Engineer: The target is the ribonuclease VapC, with this sequence: MNVVDSSAWLEYFADGSNADFFSAAVENTEDLVVPVITLYEVFKRVLQQRDENAAMQAVALMQQGQVVELSAALALSAAQLSHELKLPMADSLILATARRYGATLWTQDNDFEGIEGVRYITKG

The starting design is a 77-residue minibinder: MTKEESLKLMAKIRKELLKYIDKGEDKKIPQKVLEDAINYFTKFPIKYGKLSEEDQELFSKLGRVGLDNKKEKRKNQ

Predicted starting complex, target first:
Amino acid sequence: MNVVDSSAWLEYFADGSNADFFSAAVENTEDLVVPVITLYEVFKRVLQQRDENAAMQAVALMQQGQVVELSAALALSAAQLSHELKLPMADSLILATARRYGATLWTQDNDFEGIEGVRYITKG
Amino acid sequence: MTKEESLKLMAKIRKELLKYIDKGEDKKIPQKVLEDAINYFTKFPIKYGKLSEEDQELFSKLGRVGLDNKKEKRKNQ
């Protein structure tokens, strides 16, 4: 099982230097888990950087994985992680989702560097 | 565009897509047709809550085709 954070999605869609690294998780959609917050973040960022059509295309591809809604239990778990690991809210929601599903979190966001269960690569 | 007009447009798009999908020719969907369909099927639930079960399955197939096309483009660069 794999979770991809918003930084990794954006790198993949931009065909950046780390896109091949992230393609292993993104393109294996049978094992892909998508926290709903990453749909929000990617859609908003692509809308700002490009246009509505590009944003729609991006989230359509993301939805090939299993989208995970934000439940009360998941929100409370994320809040606990945020407090313990000093993570921003969105990052804690993504990590909490990954841990609920026993998934590896793929990222280039250094907020996640050194955290258990995270596959981190530095930006190119 | 009203909801009724959107449903008519989606039905037209569905009919066009099924010409390819019913023959197992998903990869032959013209790029413009694919992009327009993805745009409408993504936009509809944003305004109106959800897709029908049939259209959700079709949307999933469209996303798969889009992903496969992106994979092919990457390999050809």

Where does it sit?

Analyst: Its second and third helices lie against a mostly helical surface of VapC. Every structure and every effect on binding here is computed, not measured.

Engineer: We compare each trial with the best design so far, the baseline. What does E35N do, in binder helix 2?

Analyst: Predicted affinity is about the same, so the baseline stays. Both residues rest against target Gln57 and share a backbone hydrogen bond with it, which apparently needs no negative charge.

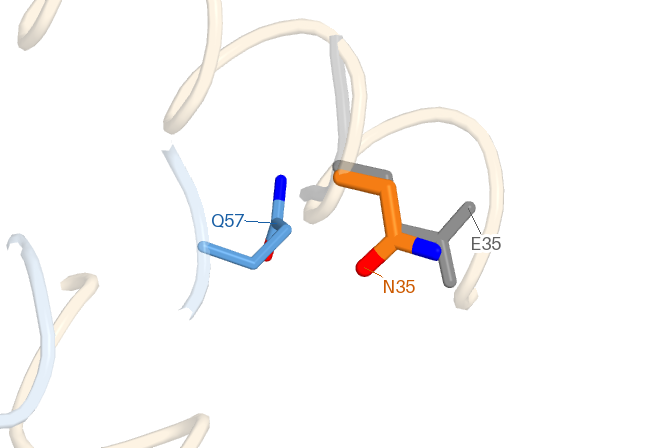
E35N beside target Gln57, with the old side chain gray, the new one orange and the target's residues blue. These views use one predicted model apiece and draw its polar contacts as dashes; the text counts only contacts that most of the models share.

Engineer: And S60L, in helix 3?

Analyst: It ranks higher and becomes the baseline. Leucine keeps serine's backbone hydrogen bond to target Gln64, so the contacts don't explain the gain. Its greater tendency to form helices may contribute.

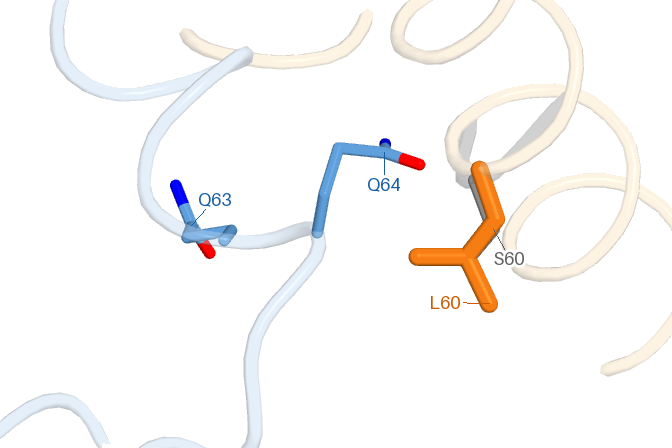
S60L with target Gln63 and Gln64.

Engineer: What about R64N, one turn along?

Analyst: It is strongly disfavored by the calculation. Binder Arg64 hydrogen bonds to Thr29 in a target loop, whereas the variant cannot be placed reliably on the target. Asparagine may be too short to span that gap.

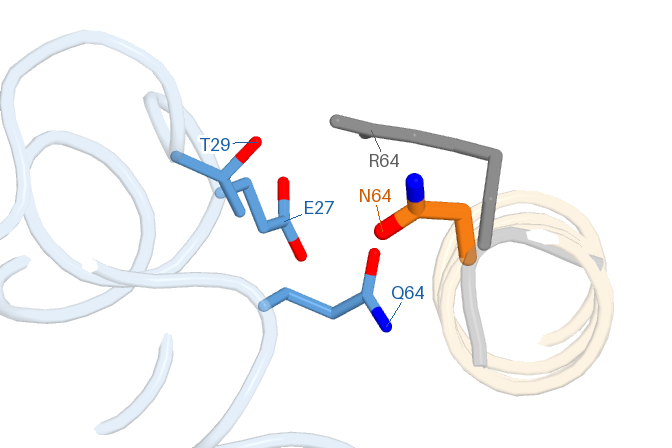
R64N laid onto the earlier pose, with target Glu27, Thr29 and Gln64.

Engineer: How does K43R+F59Y fare, with an edit in each contacting helix?

Analyst: Predicted affinity is much higher, and both edits are carried forward. Arginine keeps lysine's salt bridge to target Glu52 and its packing against Met56. Tyrosine still lies against target Ala60 but, with its added hydroxyl, hydrogen bonds to Gln63 where phenylalanine only packs. Binder Leu67 also shifts from target Glu27 to Leu61. This trial alone cannot divide the credit.

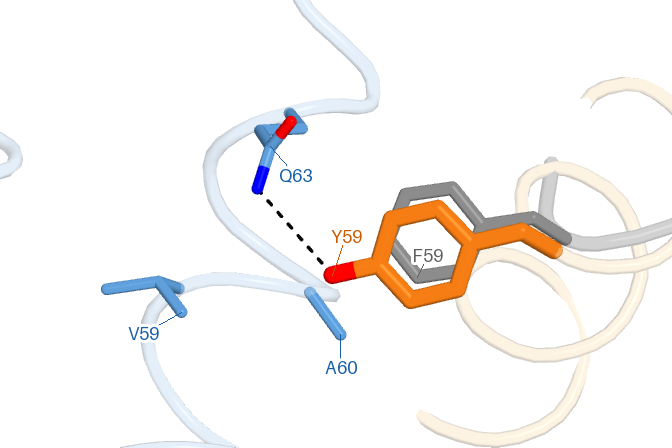
F59Y with target Val59, Ala60 and Gln63.

Engineer: What happens with L67I, in helix 3?

Analyst: It ranks far lower. Isoleucine retains leucine's contacts with target Leu61 and Gln64 and adds Glu27, but binder Lys70 loses target Phe13. Branching close to the backbone may disturb how this helix sits.

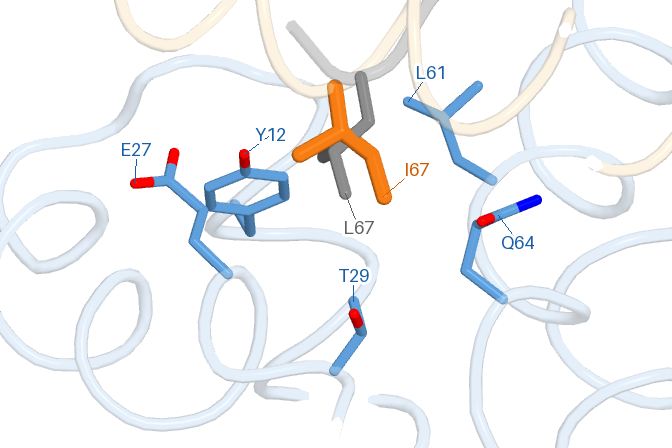
L67I with target Tyr12, Glu27, Thr29, Leu61 and Gln64.

Engineer: And Y59N?

Analyst: That is computed to be very unfavorable. Tyrosine's contacts with target Ala60 and Gln63 give way to a glancing touch on Gln64. Binder Arg43 gains a hydrogen bond to target Asn53, while binder Lys70 loses target Phe13. A small polar group apparently cannot replace the ring's bulk and reach.

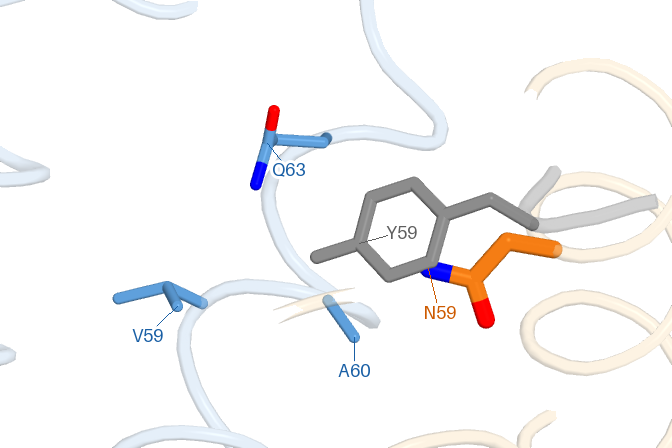
Y59N with target Val59, Ala60 and Gln63.

Engineer: What if R43K restores the lysine?

Analyst: The ranking is essentially unchanged, and Arg43 stays. Lysine makes the same contacts with target Glu52 and Met56, while binder Arg64 adds contacts with target Thr29 and Gln64. This points to F59Y as the source of the earlier pair's gain.

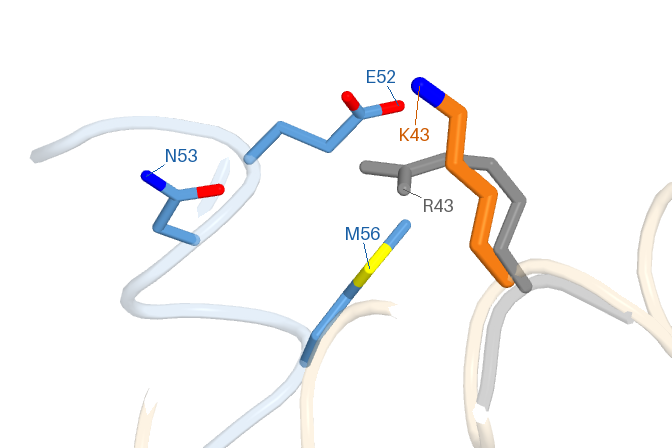
R43K with target Glu52, Asn53 and Met56.

Engineer: And R43A, which removes the charge?

Analyst: It is computed to be about neutral and isn't kept. Alanine still touches target Met56 but gives up the salt bridge to Glu52. That bridge seems to add little, as is common where water competes for charged groups.

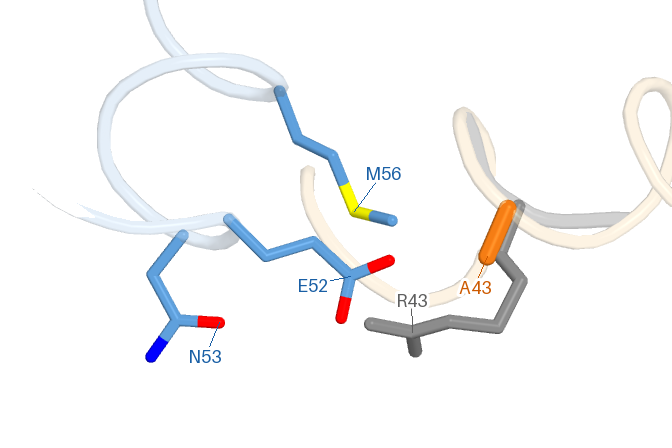
R43A with target Glu52, Asn53 and Met56.

Engineer: What comes of T42H+L67M?

Analyst: Predicted affinity is much lower. In the baseline, Thr42 in binder helix 2 meets target Met56, and binder Leu67 meets target Leu61 and Gln64. The variant's placement is too uncertain to read contacts from. Either new side chain might fit poorly.

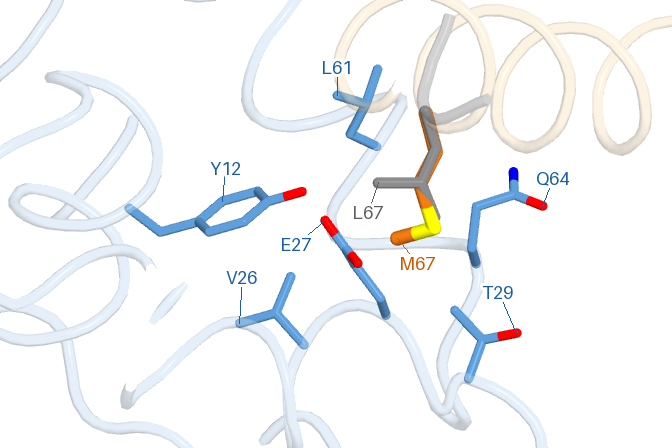
L67M laid onto the earlier pose, with target residues including Glu27, Leu61 and Gln64.

Engineer: And N39T+L67G?

Analyst: The pair ranks lower. In helix 2, threonine keeps asparagine's hydrogen bonds to target Asn53 and Gln57 but loses its packing against Asn53 and Met56. Glycine hardly reaches target Leu61 and Gln64, and binder Leu60 and Arg64 lose their hydrogen bonds to the target. Reduced packing is a plausible cause, though neither edit is isolated.

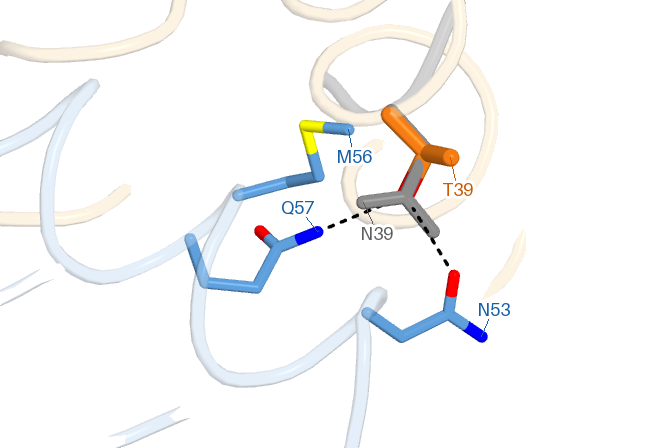
N39T with target Asn53, Met56 and Gln57.

Engineer: What does D26G do, in a binder loop?

Analyst: It is favored by the calculation and joins the baseline. Neither residue makes lasting contact with the target. Elsewhere, binder Leu34 now meets target Gln57, binder Glu35 gains a backbone hydrogen bond with target Asn53, and binder Leu67 regains target Glu27. Glycine's flexibility may let the neighboring helix settle differently.

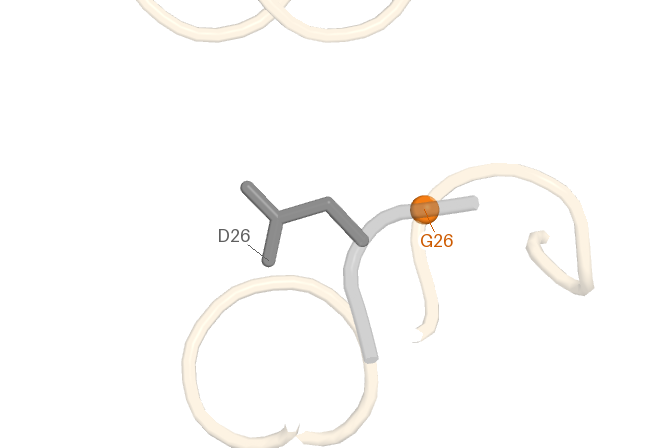
D26G, with the old binder laid onto the new pose and no target residue close enough to draw.

Engineer: How about A37T+G63A, in helices 2 and 3?

Analyst: This ranks far lower. Binder position 37 stays off the target either way. Binder Gly63 only grazes target Ala60, Leu61 and Gln64, whereas alanine presses on Ala60. Helix 2 also trades contacts: Glu35 moves from target Asn53 to Gln57, and binder Leu34 and Ile38 each lose one. The added methyl might crowd a close approach, but threonine, a poorer helix former than alanine, could also be responsible.

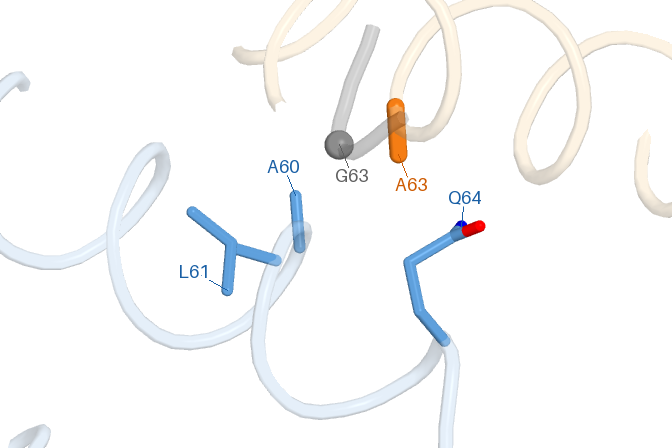
G63A with target Ala60, Leu61 and Gln64.

Engineer: And K73R, toward the end of helix 3?

Analyst: Predicted affinity hardly moves, so Lys73 stays. Neither side chain engages the target consistently, and the charge is conserved. Binder Arg74 loses its contact with target Ser23 at no evident cost.

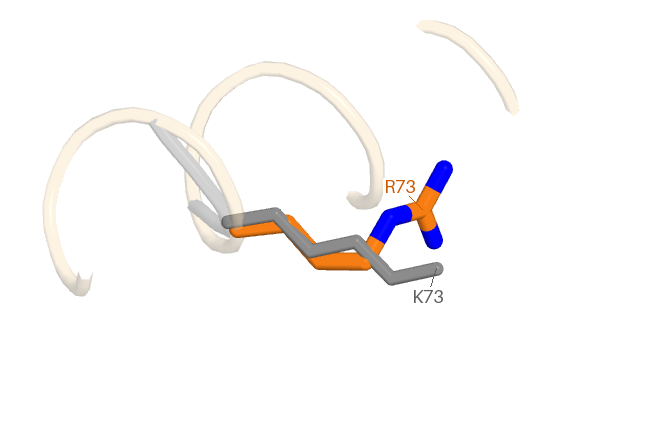
K73R, with no target residue close enough to draw.

Engineer: What about L60Q?

Analyst: It ranks level with the baseline, which keeps Leu60. Glutamine loses leucine's packing against target Gln63 but preserves the backbone hydrogen bond to Gln64, and helix 2 trades contacts much as with A37T+G63A. Both residues suit a helix better than serine does, which may matter more here than hydrophobicity.

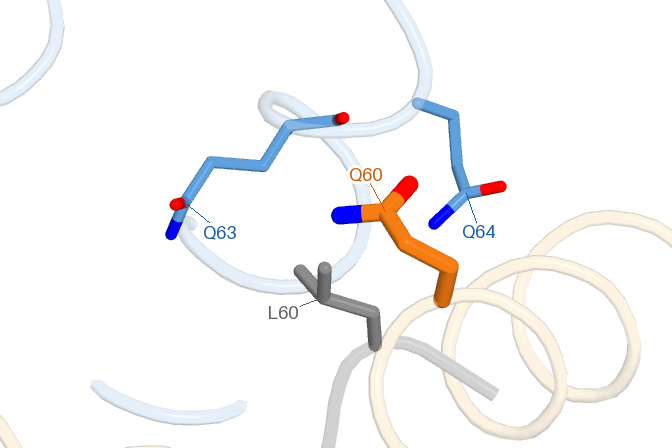
L60Q with target Gln63 and Gln64.

Engineer: What does R43K+Y59F do on this baseline?

Analyst: It is computed to be strongly unfavorable. Lysine only brushes target Glu52, where arginine forms a salt bridge. Phenylalanine still lies against target Met56 and Ala60 but lacks the hydrogen bonds that tyrosine makes to their backbone in this baseline. Binder Leu34, Glu35 and Asn39 lose contacts too. Since R43K alone is neutral on the earlier baseline, the missing hydroxyl is the likelier cause.

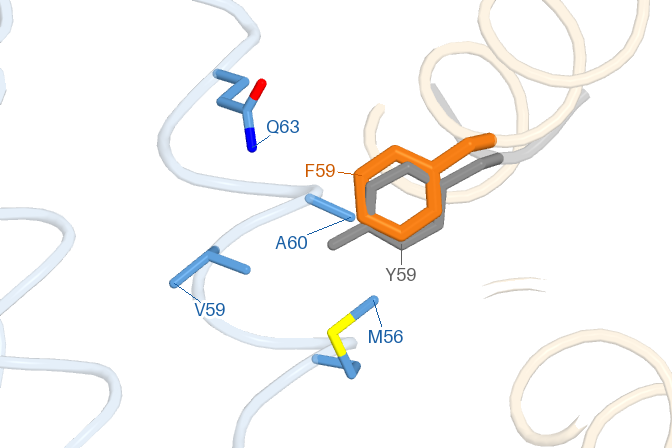
Y59F with target Met56, Val59, Ala60 and Gln63.

Engineer: And F41Y, in helix 2?

Analyst: Predicted affinity is lower. Phenylalanine just skims target Met56, and tyrosine has no persistent contact. Helix 2 trades the same contacts as with the neutral L60Q, so the contacts don't explain the drop.

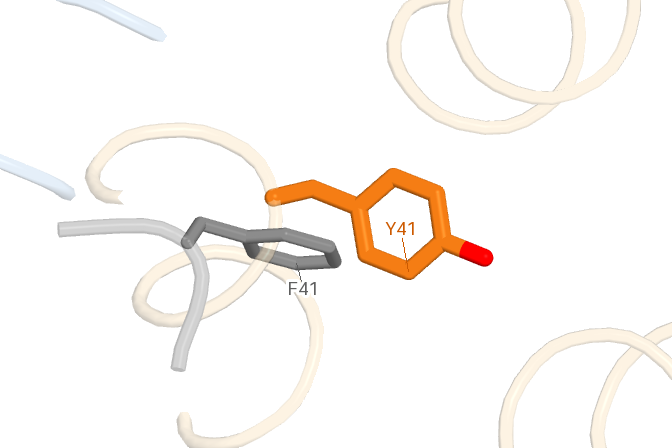
F41Y, with no target residue close enough to draw.

Engineer: How does E35Q+R43Y compare?

Analyst: The calculation disfavors it. With glutamine, the backbone hydrogen bond moves from target Asn53 to Gln57, which it also packs against, while binder Leu34 loses that partner. Tyrosine exchanges the salt bridge to target Glu52 for contact with Met56. Both charges can be removed singly on earlier baselines, so the cause is unclear.

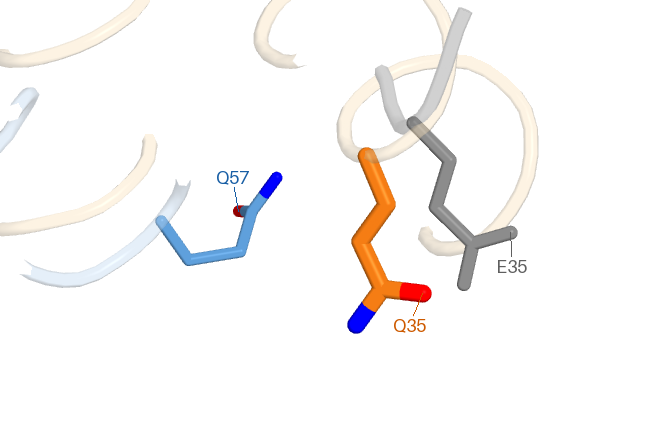
E35Q beside target Gln57, with the old binder laid onto the new pose.

Engineer: What about N39H?

Analyst: It ranks about the same and isn't adopted. Asparagine's hydrogen bond to target Asn53 becomes a faint touch with histidine, suggesting that this bond is dispensable.

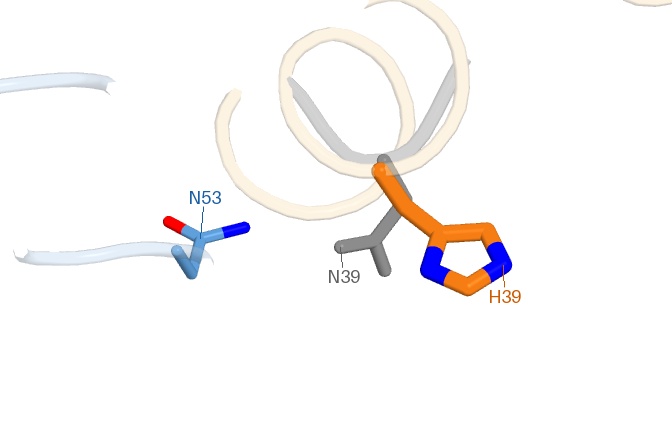
N39H with target Asn53.

Engineer: And E35S?

Analyst: Predicted affinity is similar, and Glu35 stays. Serine preserves the backbone hydrogen bond with target Asn53, which evidently depends little on this side chain's length or charge.

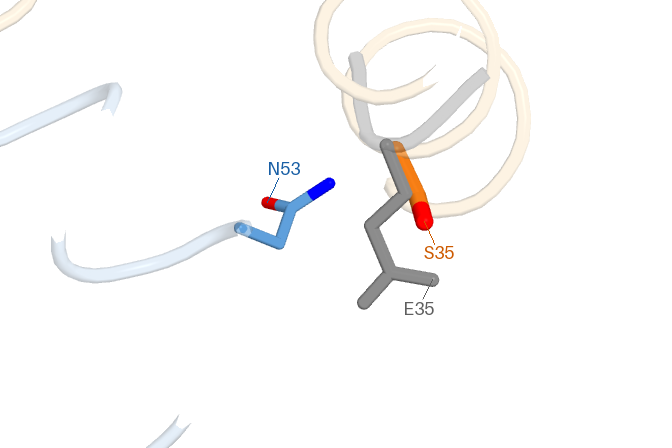
E35S with target Asn53.

Engineer: Which design ranks highest overall?

Analyst: The one carrying D26G+K43R+F59Y+S60L. It ranks far above the start, and its interface is predicted with confidence: MTKEESLKLMAKIRKELLKYIDKGEGKKIPQKVLEDAINYFTRFPIKYGKLSEEDQELYLKLGRVGLDNKKEKRKNQ

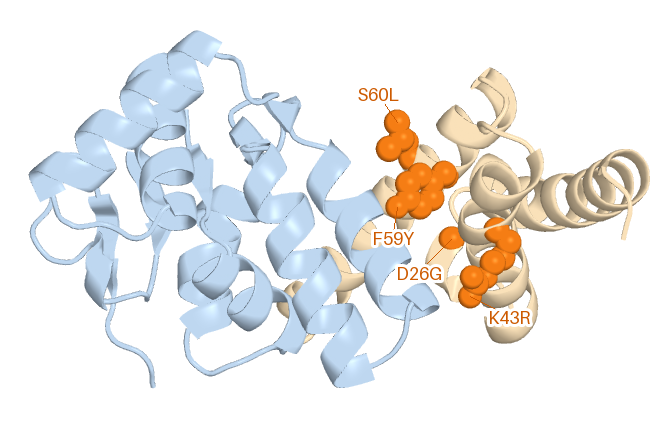
The final complex, with the target pale blue, the binder pale orange and side chains that differ from the start as orange spheres.

Engineer: So what does this target want from a binder?

Analyst: The predictions put most weight on binder helix 3. They favor tyrosine at 59, offering both a ring and a hydroxyl to target Met56 and Ala60. They also favor a long hydrogen bond donor, arginine, at binder position 64 to reach target Thr29, and leucine's particular shape at 67 against target Glu27, Leu61 and Gln64. At binder position 60, leucine is preferred to serine and glutamine serves equally well, while glycine is preferred to aspartate at loop position 26.

Binder Ile38, Lys70, Lys71 and Arg74 also contact the target, but no trial tests them. Binder positions 35, 39, 43 and 73 tolerate the single edits tried, even where a salt bridge or hydrogen bond disappears.

The predictions argue against asparagine at binder positions 59 or 64, isoleucine at 67, tyrosine at 41 and probably phenylalanine at 59. They also disfavor T42H+L67M, N39T+L67G, A37T+G63A and E35Q+R43Y as pairs, so keeping the binder's compact Thr42 and Gly63 is the cautious choice.